A tryptophan on a helix rich in aromatic and leucine side chains is the landmark of this site on an ArsR family transcriptional regulator from Alphaproteobacteria. A 79-residue minibinder lays its helices around that ring and across the neighbouring surface.

Target sequence: MTKQDPTLDALFQALADPTRRAVLAHLASGPAPISDLAAPHDMALPSFLRHITVLEEAGLITSRKSGRVRTCKLAPARLREIEAWLTPYRPLWTREKPRYSQLAKSLYAKPSGT

Starting binder: GKSDSERVKRILSFLDEIKANPDPIIEFLAELGIEELKGMSKRQLRPLKVFFKILEKLSGKKNPRFKKKLKIIEELLKS

This is the structural model for those sequences.
């Protein structure tokens, strides 16, 4: 953990943008060249490449260049970290949502009486 | 792999759900009292701070009660 945990902040900042979420959704089907990732988006290629850079710097994707083709793929370690962080909050959207005090105890494991 | 693919789909689906209907998490976070925050570890507080910031971006909602709680969380992380 560094000051303000920039790795967590960088991960969620990367996820806040709909273009970057669409890229991740595309890569959920497998590795893909940047040209394929860029094609559905109405923006200039340099602007699209800035999104790829943000995703790589956040550790959400990796890329490899072979000849003139740069191929991106998901990076699993950071995805596991994000899911582990988000999953405990899912009960709040279920039909039988838990009482807030019980959910807080489950999530935060506070000692009794504090 | 296939498990990573499914994980990404779960993450994105959940973020879309939060964006479409943020009220359950907003209400939960608003109900956390100051004494509950003071009892949390830094391991619990750091992700919570990030989550407050991201909720504002995803939902487009600004909540003055989040500003006060975010300030308290930041102070606790410094102690």
């Amino acid at each position: 953990m560094t000051k303000q945990d920039p790795t967590l902040d960088a991960l969620f900042q990367a996820l806040a943008d709909p273009t970057r979420r669409a890229v991740l959704a595309h890569l959920a089907s497998g590795p893909a060249p940047i040209s394929d990732l860029a094609a559905p988006h109405d923006m200039a290629l340099p602007s699209f490449l800035r999104h790829i850079t943000v995703l790589e710097e956040a550790g959400l994707i990796t890329s490899r260049k072979s000849g003139r083709v740069r191929t991106c793929k998901l990076a699993p370690a950071r995805l596991r970290e994000i899911e582990a962080w988000l999953t405990p909050y899912r009960p709040l959207w279920t039909r039988e949502k838990p009482r807030y005090s019980q959910l807080a105890k489950s999530l935060y494991a506070k000692p009794s009486g504090t | 792999g296939k498990s990573d693919s499914e994980r990404v789909k779960r993450i994105l689906s959940f973020l879309d759900e939060i964006k479409a209907n943020p009220d359950p998490i907003i209400e939960f976070l608003a109900e956390l009292g100051i004494e509950e925050l003071k009892g949390m570890s830094k391991r619990q507080l750091r992700p919570l701070k990030v989550f407050f910031k991201i909720l504002e971006k995803l939902s487009g909602k600004k909540n003055p009660r989040f500003k006060k709680k975010l300030k308290i969380i930041e102070e606790l992380l410094k102690s």

All structures and outcomes here are computed, with each design judged at its predicted interface rather than measured. Each mutant is made from the baseline, the best design so far. Swaps are always in the binder, and the residues they touch are the target's.

Q: What comes of changing valine 50 to serine, where the valine rests on the target's Asp9 and Phe12?

A: The mutant ranks higher and becomes the baseline. Serine keeps both partners, while binder Phe51 gains Phe12 and binder Ile54 gains Ala16. A small polar group may suit the aspartate and let the helix settle closer.

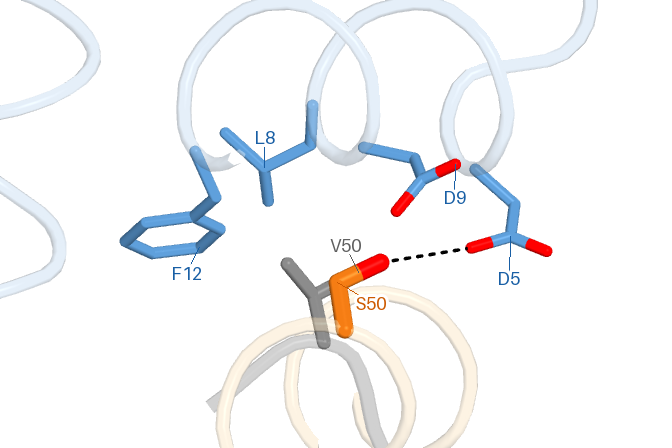
Valine 50 to serine near Asp9 and Phe12, with the old side chain gray, the new one orange and target residues blue. Throughout, dashed lines are the polar contacts of just the one model drawn; some don't hold up in repeat predictions, and the text doesn't count them.

Q: Binder Arg7 lies against Leu79 and Arg80 and forms a salt bridge with Glu83, while binder Arg46 touches Asp5. What about arginine 7 to leucine with arginine 46 to glutamate?

A: The ranking is essentially unchanged, and the baseline stays. Leucine keeps the packing, and glutamate finds no steady partner. Losing the salt bridge may be offset by removing a positive charge beside Arg80.

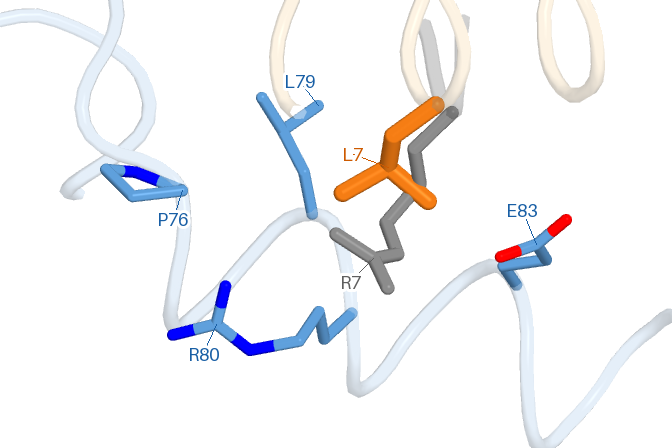
Arginine 7 to leucine beside target Leu79, Arg80 and Glu83.

Q: How do valine 8, lysine 9 and leucine 12, each to tyrosine, fare with isoleucine 25 to phenylalanine? The first three cover a patch including Leu24, Ala25, Ala28 and Leu79, and the isoleucine meets Tyr89, Leu92 and Trp93.

A: The modelled interface deteriorates. Binder Tyr8 loses Ala28 and Leu79, and binder Tyr12 loses Leu24 and Ala25, while the other two keep their partners. The rings are probably too bulky for this patch.

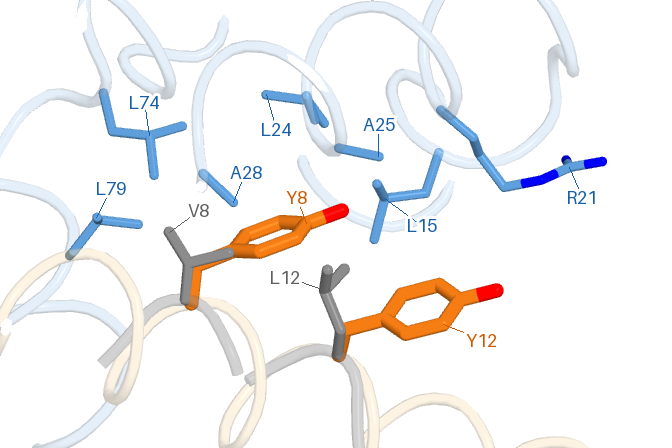
Valine 8 and leucine 12 to tyrosine near target Leu24, Ala25, Ala28 and Leu79.

Q: What follows from glutamate 17 to lysine and arginine 46 to lysine, where the originals touch Trp93 and Asp5 respectively?

A: The predicted effect is neutral, so neither swap is kept. Binder Lys17 still leans on Trp93, and binder Lys46 lets go of Asp5. The tryptophan contact may depend more on the side chain's carbon stem than on its charge.

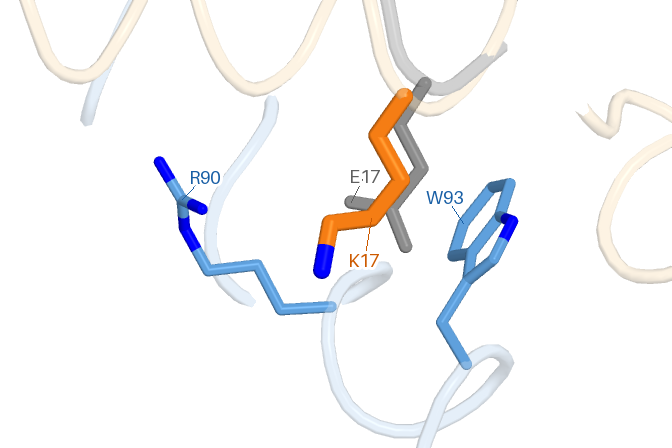
Glutamate 17 to lysine beside target Arg90 and Trp93.

Q: Binder Asp4 touches Pro76, binder Leu15 meets the target's own Leu15, and binder Phe28 nestles among Tyr89, Leu92, Tyr100, Leu103, Ala104, Leu107 and Tyr108. What do aspartate 4 to leucine, leucine 15 to phenylalanine and phenylalanine 28 to leucine do?

A: The mutant ranks far worse. Positions 4 and 15 gain neighbours, but binder Leu28 reaches only Leu92 and Tyr100. An underfilled hydrophobic pocket is a likely cause, though the swaps are not separated.

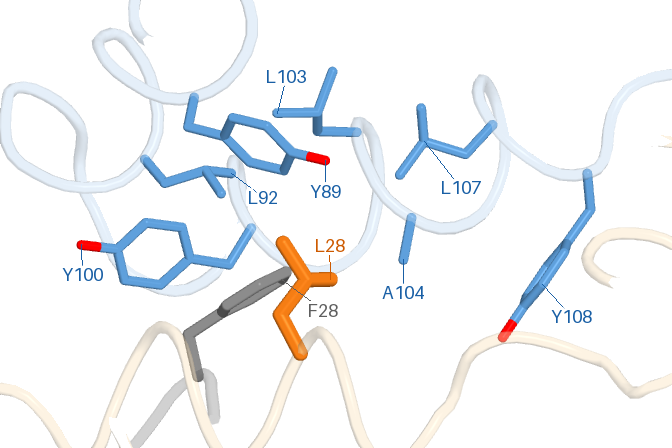
Phenylalanine 28 to leucine among target Tyr89, Leu92, Tyr100 and Tyr108.

Q: What about isoleucine 11 to arginine with phenylalanine 14 to tyrosine? The isoleucine sits on Leu79, Ile82 and Glu83, and the phenylalanine on Leu86, Tyr89, Arg90 and Trp93.

A: By the model, this mutant is far less likely to bind. It cannot be placed reliably on the target, so its contacts are unknown. Adding a charge and a hydroxyl to a largely nonpolar face may be costly.

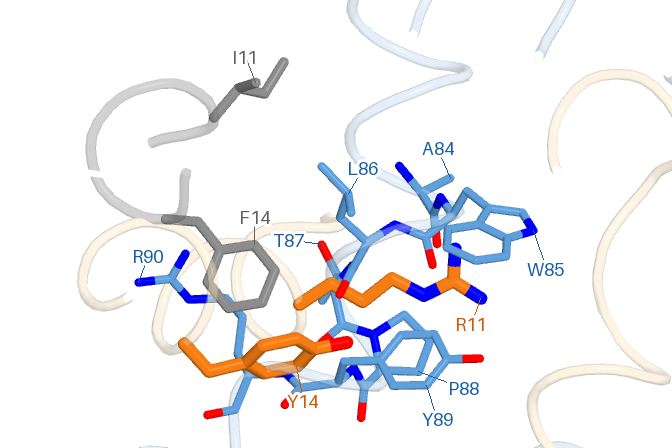
Isoleucine 11 to arginine and phenylalanine 14 to tyrosine, laid onto the earlier pose near target Leu86, Tyr89 and Arg90.

Q: How does the design respond to arginine 7 to isoleucine, phenylalanine 28 to glycine, leucine 29 to tryptophan and phenylalanine 51 to tyrosine? In order, the originals pair with Glu83, fill the Tyr100 pocket, graze Tyr108, and contact Phe12, Trp85, Leu86 and Tyr89.

A: It ranks far lower. Glycine all but vacates the pocket, isoleucine loses Glu83 and tyrosine loses Tyr89. The new tryptophan reaches Tyr89, Leu92 and Trp93, but apparently cannot stand in for the missing ring.

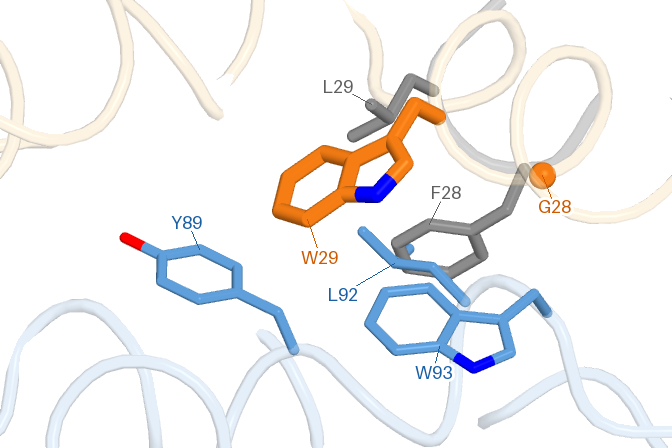
Phenylalanine 28 to glycine and leucine 29 to tryptophan near target Tyr89, Leu92 and Trp93, with the old binder laid onto the new pose.

Q: Binder Ile25 meets Tyr89, Leu92 and Trp93, next to the pocket holding binder Phe28. Binder Met40 touches Tyr108, and binder Pro47 touches Leu8 and Trp85. What comes of isoleucine 25 to valine, phenylalanine 28 to leucine, methionine 40 to tryptophan and proline 47 to glutamate?

A: The predicted effect is negative. Valine retains only Trp93, and leucine only Tyr89 and Tyr100. Tryptophan keeps Tyr108, while glutamate loses Leu8. The smaller side chains at 25 and 28 probably leave gaps.

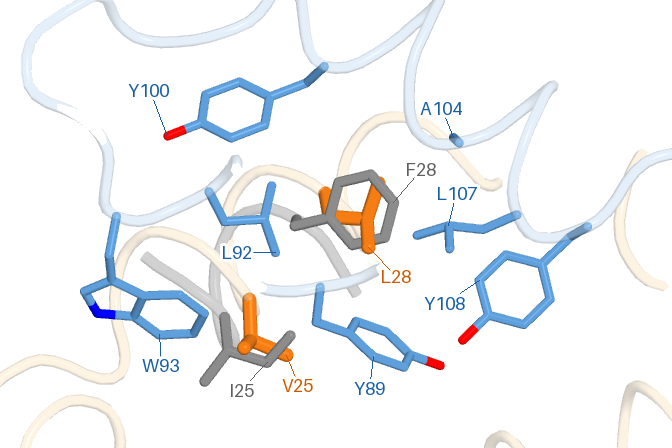
Phenylalanine 28 to leucine and isoleucine 25 to valine near target Tyr89, Trp93 and Tyr100.

Q: What happens with isoleucine 11 to valine and proline 24 to alanine? The isoleucine contacts Leu79, Ile82 and Glu83, and the proline lies on Leu92 and Trp93.

A: The modelled interface deteriorates sharply. Valine loses Leu79, and alanine leaves Trp93, only brushing Leu92 and Tyr100. Proline may both supply packing and shape the start of the binder's second helix, but this pair does not isolate its role.

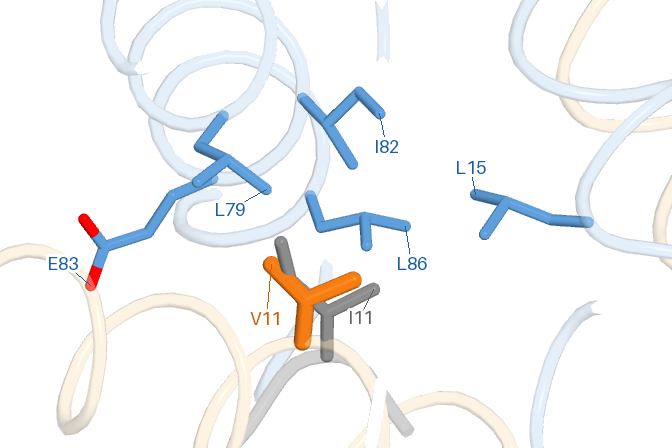
Isoleucine 11 to valine near target Leu79, Ile82 and Glu83.

Q: Binder Ile18, Pro24 and Ile25 surround Trp93, while binder Leu58 skims Ala16 and Arg21. How do isoleucine 18 to histidine, proline 24 to alanine, isoleucine 25 to threonine and leucine 58 to phenylalanine fare?

A: The mutant ranks far worse, and no trustworthy arrangement of the complex emerges. A smaller, more polar rim plausibly shelters the tryptophan poorly, although there are no contacts to confirm it.

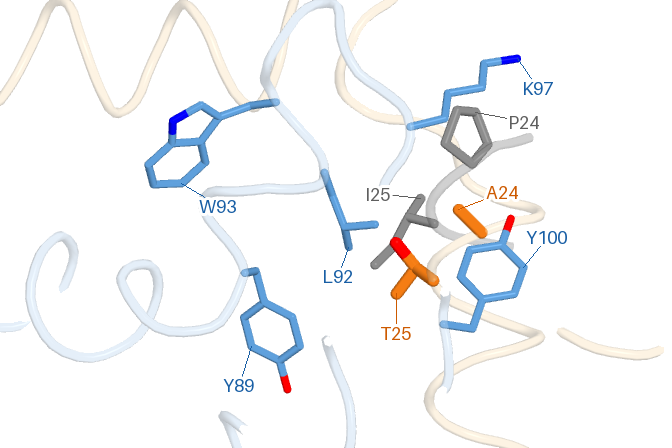
Isoleucine 25 to threonine and proline 24 to alanine near target Tyr89, Leu92 and Trp93.

Q: What about leucine 15 to proline, glutamate 27 to arginine and leucine 32 to methionine? The originals touch target Leu15, Lys97 (faintly) and Tyr108, respectively.

A: The predicted effect is strongly negative. Proline meets Arg21 instead, arginine hydrogen-bonds to Tyr100, and methionine keeps Tyr108. Binder Phe14 loses Tyr89 and Arg90. Proline lacks the backbone hydrogen that a helix interior needs, so it may distort the first helix.

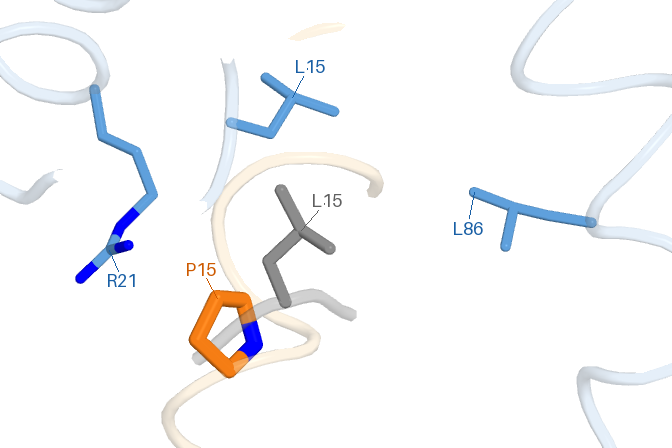
Binder leucine 15 to proline near target Leu15, Arg21 and Leu86.

Q: Binder Ile11 rests on Leu79, Ile82 and Glu83, binder Lys19 sits near the similarly charged Arg21, and binder Phe28 occupies the Tyr100 pocket. What follows from isoleucine 11 to valine, lysine 19 to alanine and phenylalanine 28 to alanine?

A: The model finds this mutant less likely to bind. The binder shifts, its Val11 keeps only Glu83, and its Ala28 has no steady partner. Binder Asp16 gains a salt bridge with Arg21, which probably cannot make up for the empty pocket.

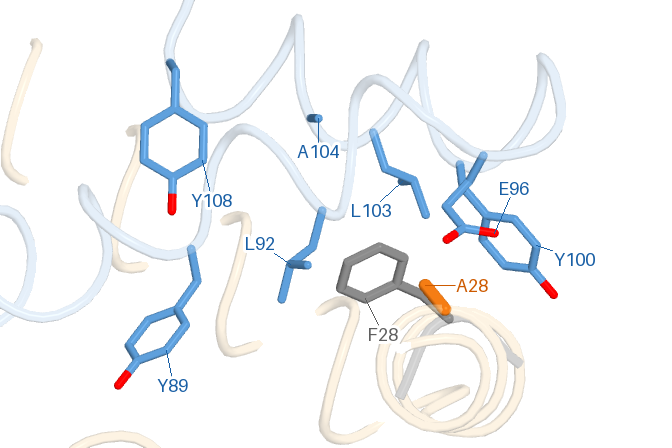
Phenylalanine 28 to alanine among target Tyr89, Leu92, Tyr100 and Tyr108.

Q: What do serine 5 to proline, arginine 7 to tryptophan and proline 24 to threonine do? The serine hydrogen-bonds to the backbone of target Ala28, the arginine pairs with Glu83, and the proline covers Leu92 and Trp93.

A: The mutant ranks far lower, and its position on the target is uncertain. The loss of serine's hydroxyl, the bulk of tryptophan and the removal of the ring at 24 could each contribute.

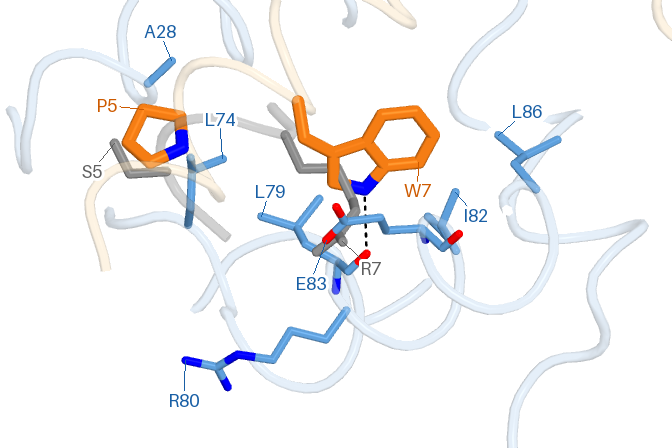
Arginine 7 to tryptophan and serine 5 to proline near target Ala28, Leu79 and Glu83.

Q: Binder Glu27 grazes Lys97, binder Glu31 touches Tyr100, binder Leu48 skims Trp85, Tyr89 and Tyr108, and binder Phe51 sits among Phe12, Trp85, Leu86 and Tyr89. How do glutamate 27 to methionine, glutamate 31 to arginine, leucine 48 to phenylalanine and phenylalanine 51 to threonine fare?

A: Together they rank worse. Methionine finds no lasting contact, arginine keeps Tyr100, and the new phenylalanine meets Tyr108. Threonine holds only Trp85, suggesting that it is too small to span this aromatic cluster.

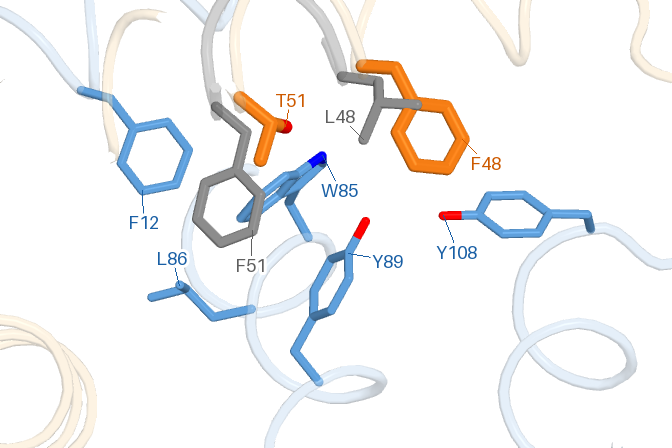
Phenylalanine 51 to threonine and leucine 48 to phenylalanine near target Phe12, Trp85 and Tyr108.

Q: What comes of arginine 7 to leucine, aspartate 23 to glycine and proline 47 to asparagine? The arginine contacts Leu79, Arg80 and Glu83, the aspartate has no steady partner, and the proline touches Leu8 and Trp85.

A: The modelled interface improves, and all three swaps enter the baseline. Leucine keeps the packing without the charge, and glycine stays clear of the target. Asparagine retains proline's partners and adds a hydrogen bond to the Leu8 backbone. That bond is a plausible source of the gain, since the earlier mutant with leucine at 7 ranks level.

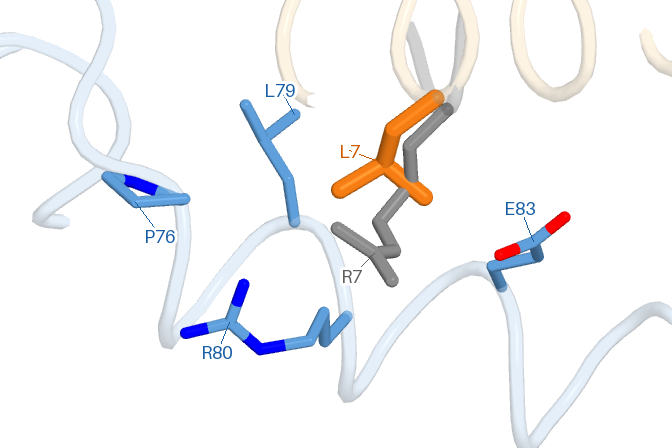
Arginine 7 to leucine beside target Pro76, Leu79, Arg80 and Glu83.

Q: Binder Arg10 has a salt bridge with Glu83 and a backbone hydrogen bond with Arg90, while binder Ile11 lies on Leu79, Ile82 and Glu83. What about arginine 10 to serine with isoleucine 11 to valine?

A: The predicted effect is positive, and both swaps carry forward. Serine hydrogen-bonds to Glu83 and Arg90, and valine touches target Leu15 and Glu83. Binder Lys2 now pairs with Glu83, and binder Ser13 bonds to Arg90. Valine 11 also appears in two lower-ranking mutants, so either their other swaps are responsible or its effect depends on its neighbours.

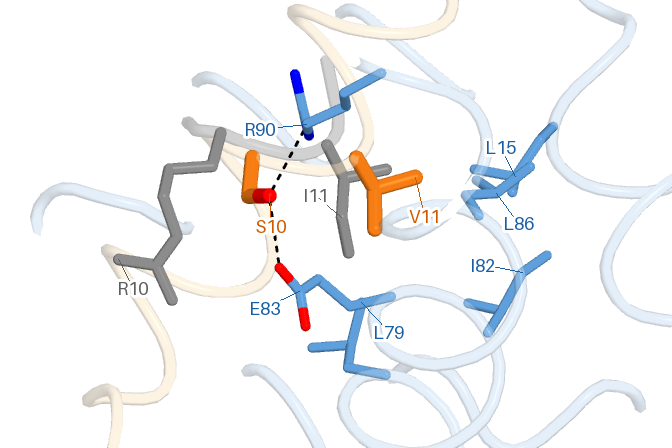
Isoleucine 11 to valine and arginine 10 to serine near target Leu15, Glu83 and Arg90.

Q: What happens with aspartate 4 to glutamate, alanine 20 to lysine, isoleucine 54 to leucine and serine 79 to glutamine? The aspartate touches Leu74 and Pro76, the isoleucine meets target Phe12, Leu15 and Ala16, and the others have no regular partners.

A: The mutant ranks better and becomes the baseline. Glutamate keeps the same neighbours, leucine gives up target Leu15, and lysine and glutamine gain none. Binder Ser13 loses its bond to Arg90. These contacts do not explain the improvement.

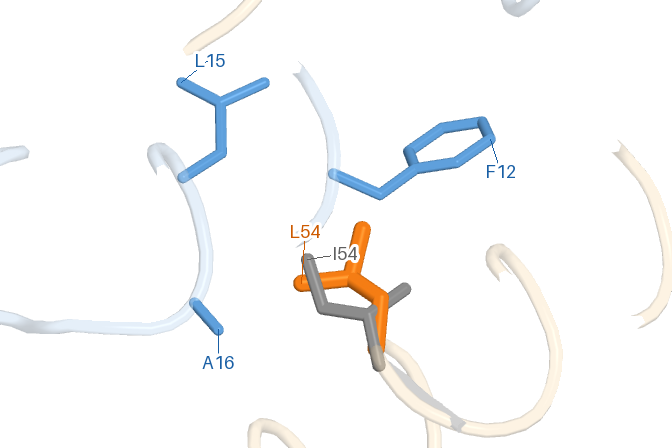
Isoleucine 54 to leucine near target Phe12, Leu15 and Ala16.

This baseline is the best design overall, ranking far higher than the start, with a confidently predicted interface. Its new residues are Glu4, Leu7, Ser10, Val11, Lys20, Gly23, Asn47, Ser50, Leu54 and Gln79.

Final binder: GKSESELVKSVLSFLDEIKKNPGPIIEFLAELGIEELKGMSKRQLRNLKSFFKLLEKLSGKKNPRFKKKLKIIEELLKQ

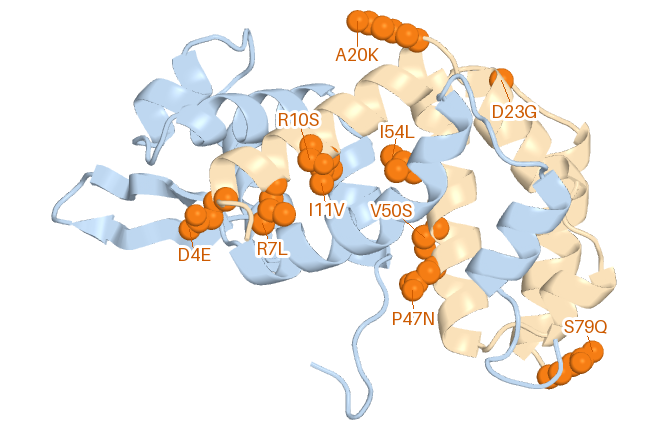
The final complex, with the target pale blue, the binder pale orange and side chains that differ from the start as orange spheres.

Against this target, the predictions favor a hydrophobic core built on binder phenylalanines: Phe28 in the pocket lined by target Tyr100 and Tyr108, Phe51 between target Phe12 and Trp85, and Phe14 beside target Leu86 and Trp93. Binder Ile18, Pro24 and Ile25 complete the enclosure of that tryptophan, while aliphatic side chains at 7, 8, 11 and 12 fit the surface beneath the first helix. At the edges, they favor small polar residues that can hydrogen-bond: binder Ser10 with target Glu83 and Arg90, binder Asn47 with the target Leu8 backbone, and binder Ser50 with target Asp9.

They disfavor shrinking binder positions 28 or 51, replacing Pro24, putting large rings at 8 and 12, adding charge or polarity to the core, and placing proline within the first helix. Most of these lessons are inferred from grouped swaps, since only serine at 50 is tested alone.